Scientist: The target is an RNA-binding protein from Negativicoccus succinicivorans: MLTNQQKKFLQKLAMNIDPVVQIGKNGLEDTVIESARKAIAKRELIKVKIHQNSPAEKEETMNVLASALHAEKVQQIGGTGVFFRAKEKDSKIELPES

The starting antibody Fv, numbered sequentially along each chain, is: VH: QITLKESGPTLVKPTQTLTLTCTFSGFSLTNYNIEVSWIRQPPGKALEWLASIHPYIGNSNNPSLKSRLTVTKDTSKNQVVLTMTNMDPVDTATYYCARSNFVNGLSWTFDIWGQGTLVTVSS VL: DIQMTQSPSSLSTSVGDRVTITCRASQDIYDYLAWYQQKPGKAPKLLIYAVSNLQSGVASRFSGSGSGTDFTFTISSLQPEDVATYFCQQDFTRPLTFGQGTKLEIK

Colleague: Every structure and every effect on binding here is computed rather than measured, and reflects how a predictive model judges the interface.

Scientist: What does VL R94Y, in CDR-L3, do?

Colleague: Predicted binding is sharply reduced. The arginine lies against D30 on a target helix and forms a salt bridge with it. Tyrosine has no positive charge to offer, which probably matters, but the mutant has no reliable modelled pose to confirm that.

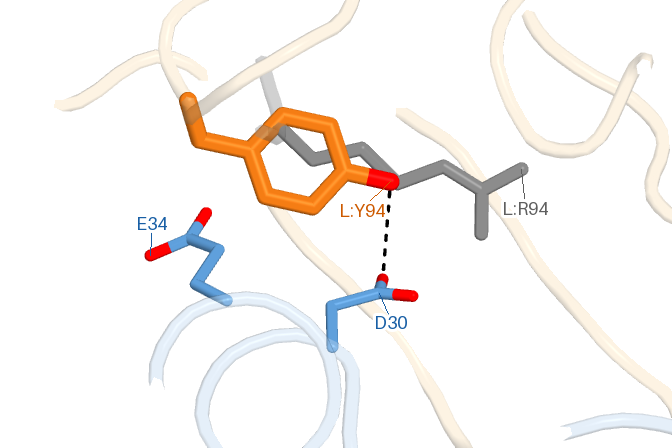
VL R94Y near target D30 and E34, with the old side chain gray, the new one orange and target residues blue. Dashes in these pictures mark polar contacts in a single prediction; the discussion ignores those that don't recur across predictions.

Scientist: And VL F92H, in the same loop?

Colleague: Predicted binding is essentially unchanged, and phenylalanine stays. It rests against target E34, R37 and K38, and its backbone hydrogen-bonds to R37. Histidine only grazes these residues, and VL T93 loses its hydrogen bond to target E34. New contacts elsewhere, including VH S107 with target A68, may compensate.

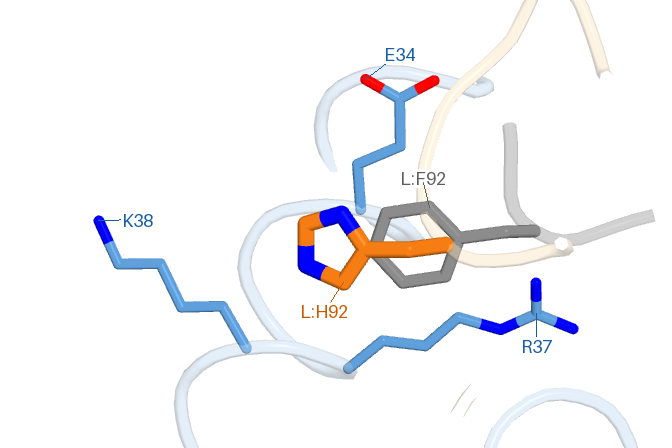
VL F92H with target E34, R37 and K38.

Scientist: What about an acid there, VL F92E?

Colleague: Computed binding goes down steeply. Glutamate might seem a match for target R37 and K38, yet no dependable arrangement of the complex emerges. I infer that a charge cannot replace the ring's packing against that helix.

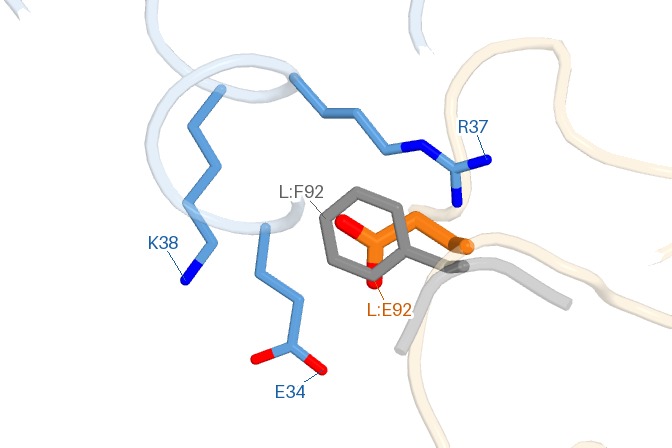
VL F92E beside target E34, R37 and K38.

Scientist: How does VH W108N, in CDR-H3, fare?

Colleague: This mutant is predicted to bind far more weakly. Tryptophan covers the hydrophobic target residue I33. A small, polar asparagine would presumably leave it exposed, although the mutant cannot be placed with confidence.

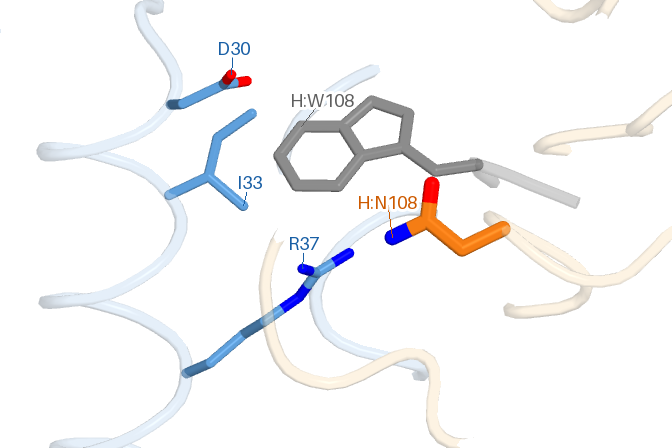
VH W108N with target D30, I33 and R37.

Scientist: What happens with VL F92Y?

Colleague: Predicted affinity is much lower. Tyrosine adds only a hydroxyl to the ring lying along target E34, R37 and K38, yet the pose becomes uncertain. Since the smaller histidine is tolerated, space may be limited, but the contacts don't establish a cause.

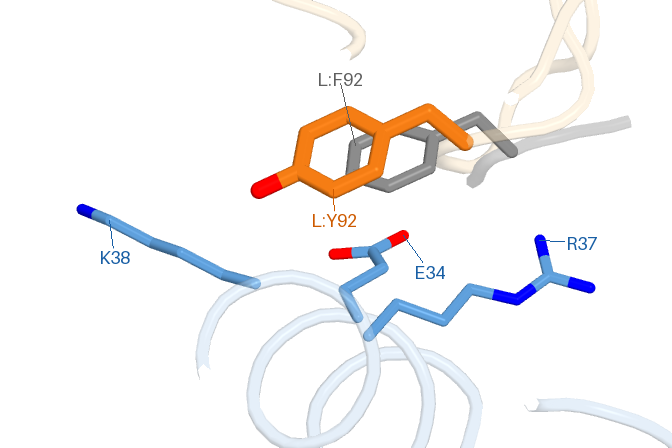
VL F92Y alongside target E34, R37 and K38.

Scientist: And VL Y32I, in CDR-L1?

Colleague: Predicted binding is greatly reduced. The tyrosine packs against target R37 and H70 and hydrogen-bonds to R85. Isoleucine lacks both ring and hydroxyl, a plausible cause, though the modelled complex is too uncertain to show its contacts.

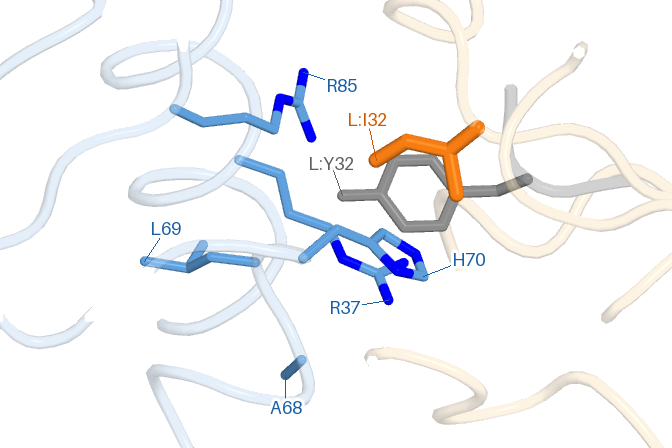
VL Y32I with target R37, H70 and R85.

Scientist: What does VL T93S do?

Colleague: Predicted binding is improved, and this mutant becomes the parent sequence. Serine keeps threonine's hydrogen bond and packing with target E34. The VL R94 backbone now also bonds to E34, and VH S107 touches target A68, while some packing by VH Y56, VH I57 and VL F92 is lost. Removing the methyl group may let the loop settle differently against the helix.

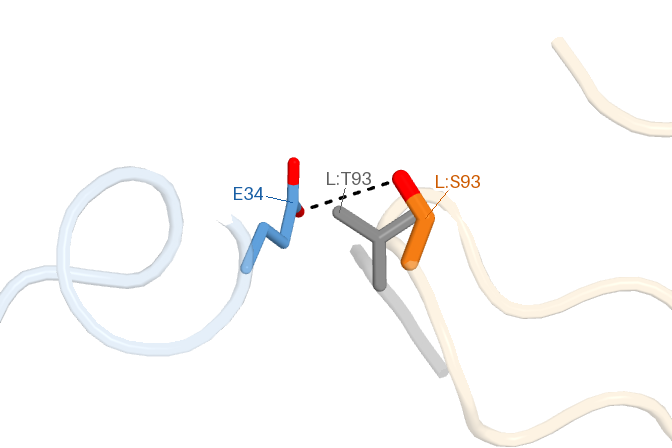
VL T93S beside target E34.

Scientist: On that parent sequence, what about VL D31Q?

Colleague: Computed binding stays about level, so aspartate is retained. Its salt bridge with target R85 gives way to a glancing contact from glutamine. That suggests the charge pair contributes little, as often happens where water competes for the charges.

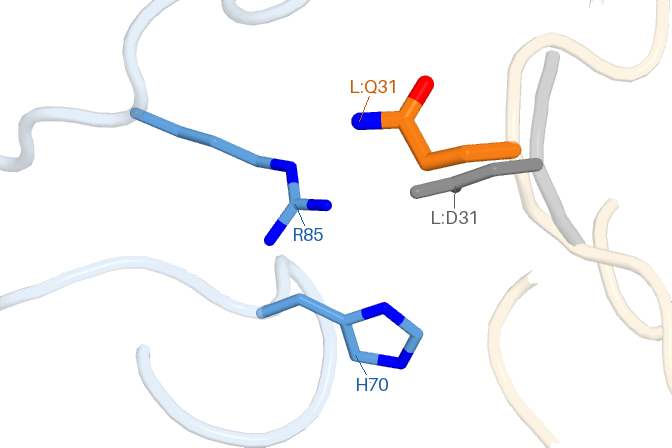
VL D31Q with target H70 and R85.

Scientist: And VH S107G?

Colleague: Predicted affinity is far lower. Serine hydrogen-bonds to target R37 and sits against A68, whereas the glycine mutant yields no trustworthy pose. Removing the side chain may both cost those contacts and make CDR-H3 too flexible.

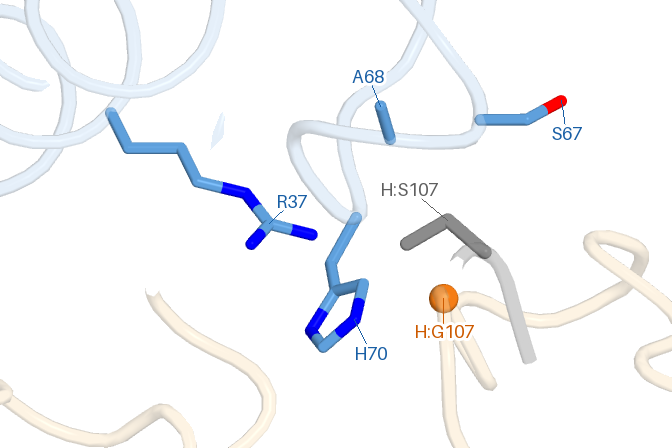
VH S107G with target R37, S67, A68 and H70.

Scientist: What comes of VH G58V, in CDR-H2?

Colleague: It is predicted to bind much more tightly, and the mutation joins the parent sequence. Glycine makes no consistent contact, while valine packs against G27 and E29 in a target loop and forms a backbone-to-backbone hydrogen bond with L28. VH Y56 also bonds to the L28 backbone and regains its packing with target E60, and VH H54 meets target V64, although VH F102 loses a backbone bond to target S67. Valine's more restricted backbone probably helps align the two loops.

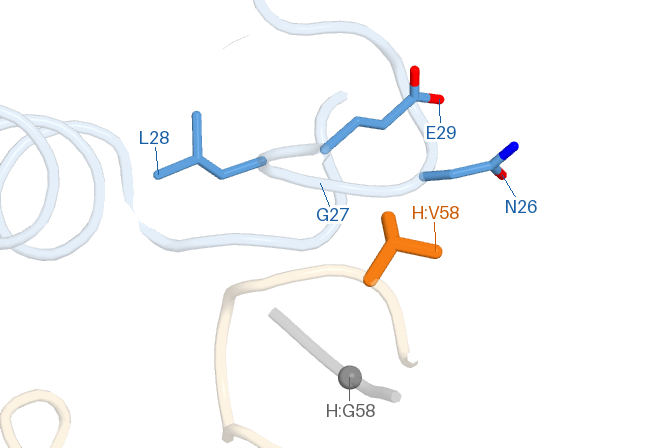
VH G58V with target N26, G27, L28 and E29.

Scientist: And next door, VH I57L?

Colleague: Computed binding goes down a long way. Isoleucine nestles among target L28, I33 and V64; leucine keeps L28 and V64 but misses I33. VH Y56 also loses its hydrogen bonds to target L28 and E60, and VH V58 leaves target G27. The two side chains are the same size, so the position of the branch seems to matter.

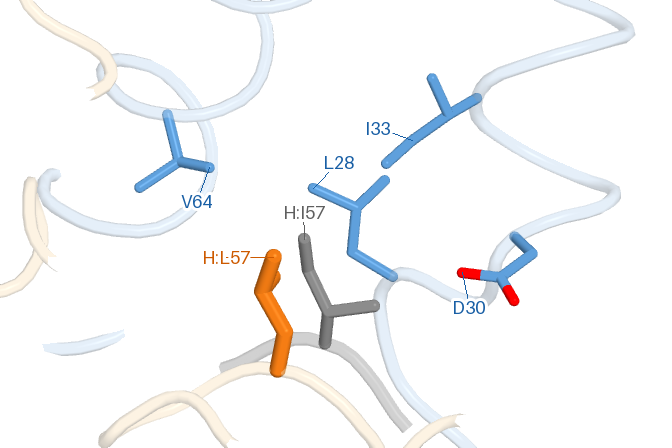
VH I57L with target L28, D30, I33 and V64.

Scientist: How about VL Y32L?

Colleague: Predicted binding is strongly reduced. Leucine merely brushes target R37, without tyrosine's packing against H70 or its bond to R85. VH W108 gains packing, but VH Y56 loses its bonds to target L28 and E60, hinting that the disturbance spreads across the interface.

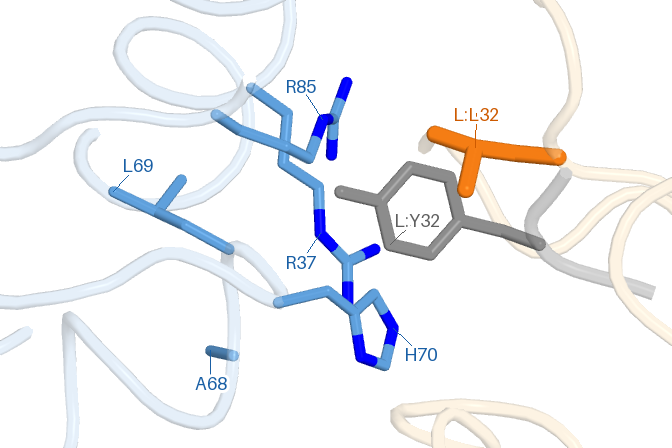
VL Y32L near target R37, H70 and R85.

Scientist: What does VH V58Q give?

Colleague: Predicted affinity is lower, so valine stays. Glutamine keeps the backbone bond to target L28 and the packing with E29, and trades the G27 contact for a hydrogen bond to the N26 backbone. However, VH Y56 loses its bond to L28, and VH Y32 and VH F102 lose some packing. The flexible glutamine may brace the loop less well.

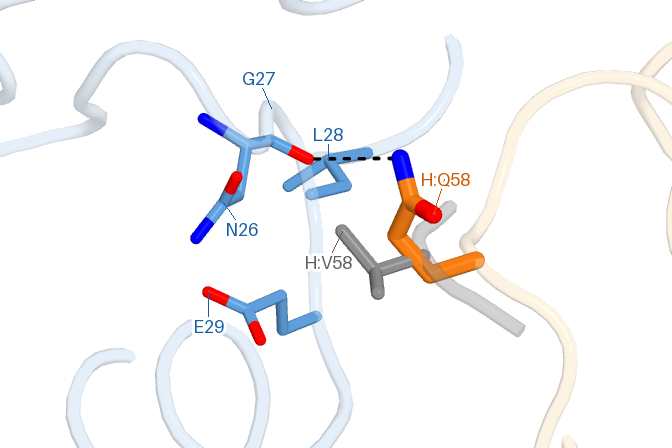
VH V58Q beside target N26, G27, L28 and E29.

Scientist: And VL S93N?

Colleague: Predicted binding is about the same, and serine remains. Asparagine likewise touches target E34 and hydrogen-bonds to it, so either small polar residue appears to serve. VH S107 slips off target A68 at no evident cost.

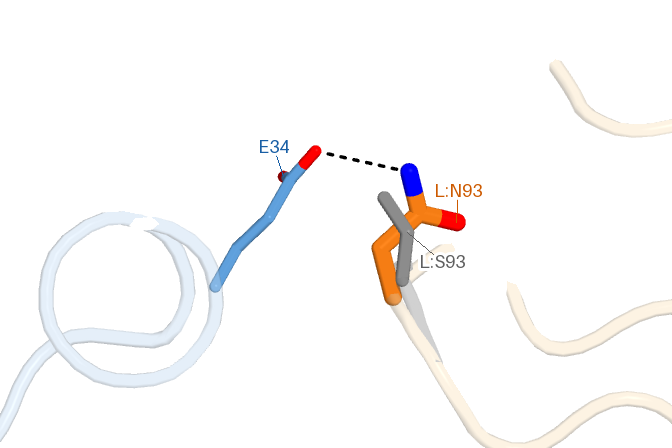
VL S93N with target E34.

Scientist: What about VL D91A?

Colleague: Computed binding goes up, and alanine enters the parent sequence. Both residues hydrogen-bond to target R37 through the backbone, so that contact needs no acid. Meanwhile, target H70 switches its hydrogen bond from the VH G105 backbone to VH S107. Removing the charge may ease the fit of neighbouring loops, but the contacts don't clearly explain the gain.

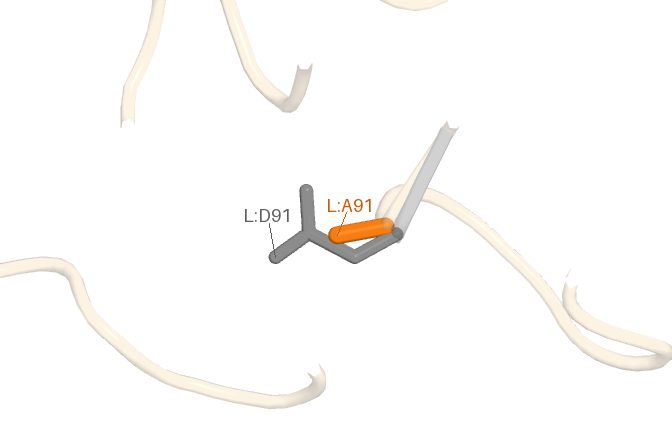
VL D91A, with no target residue close enough to be drawn.

Scientist: What happens with VL Y32K?

Colleague: The mutant is predicted to bind much more weakly. Lysine still lies against target R37, but lacks tyrosine's contacts with H70 and R85, and VH S107 loses its bond to H70. It also puts a positive charge near target R37 and R85, which probably repel it.

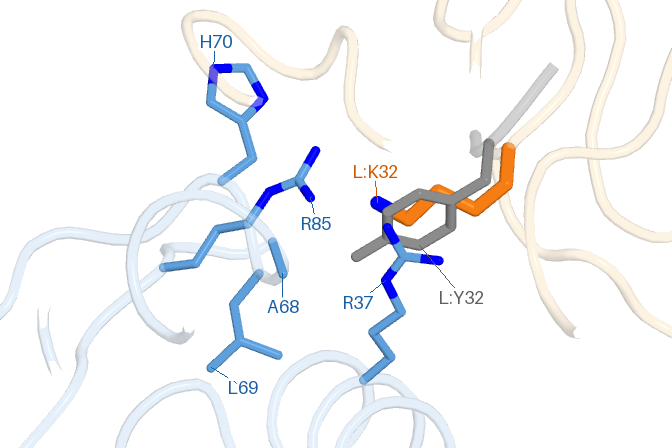
VL Y32K beside target R37, H70 and R85.

Scientist: And VL Y32H?

Colleague: Predicted affinity is substantially lower. Histidine keeps the packing with target R37 but not the contacts with H70 and R85, and the bond from VH S107 to H70 again disappears. Taken with isoleucine, leucine and lysine, this suggests the site needs both tyrosine's broad ring and the reach of its hydroxyl.

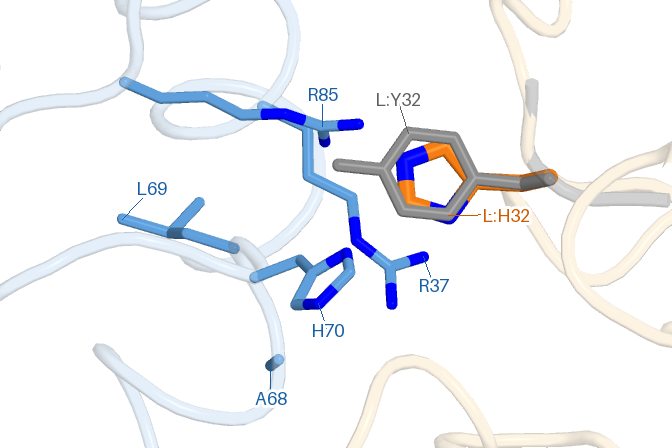
VL Y32H alongside target R37, H70 and R85.

Scientist: Which sequence ranks highest overall?

Colleague: The one carrying VL T93S, VH G58V and VL D91A. Its predicted binding is greatly improved over the start, and its interface is modelled with confidence.

Its sequence is: VH: QITLKESGPTLVKPTQTLTLTCTFSGFSLTNYNIEVSWIRQPPGKALEWLASIHPYIVNSNNPSLKSRLTVTKDTSKNQVVLTMTNMDPVDTATYYCARSNFVNGLSWTFDIWGQGTLVTVSS VL: DIQMTQSPSSLSTSVGDRVTITCRASQDIYDYLAWYQQKPGKAPKLLIYAVSNLQSGVASRFSGSGSGTDFTFTISSLQPEDVATYFCQQAFSRPLTFGQGTKLEIK

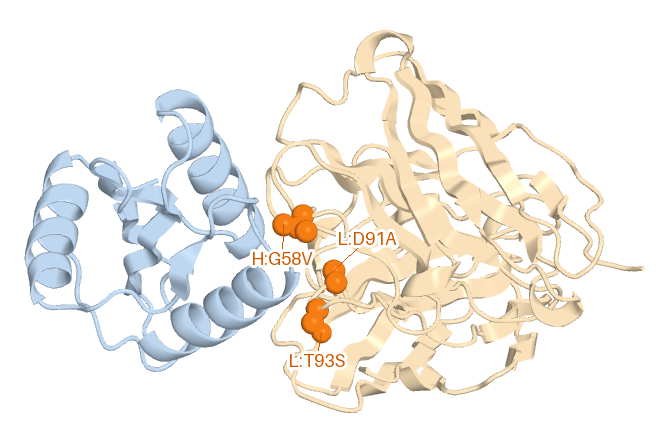
The whole final complex, with the target pale blue, the binder pale orange and side chains that differ from the start as orange spheres.

Scientist: So what does this target want from a binder?

Colleague: Around target R37, the predictions favor aromatic packing and neutral hydrogen-bond partners: tyrosine at VL 32, which also reaches target H70 and R85, phenylalanine at VL 92, with histidine tolerated, and serine at VH 107. VL 91 binds through its backbone and does better as alanine than aspartate. Target D30 favors the positive VL R94, and target E34 a small polar serine or asparagine at VL 93. The salt bridge from VL D31 appears dispensable.

On the hydrophobic patch of target L28, I33 and V64, they favor isoleucine at VH 57 and tryptophan at VH 108, with valine at VH 58 pairing its backbone with the adjoining target loop.

They disfavor glycine at VH 58 or VH 107, glutamine in place of VH V58, glutamate at VL 92, and a positive, aliphatic or smaller aromatic side chain at VL 32. Even close chemical relatives need caution, since VL F92Y and VH I57L both sharply reduce predicted binding.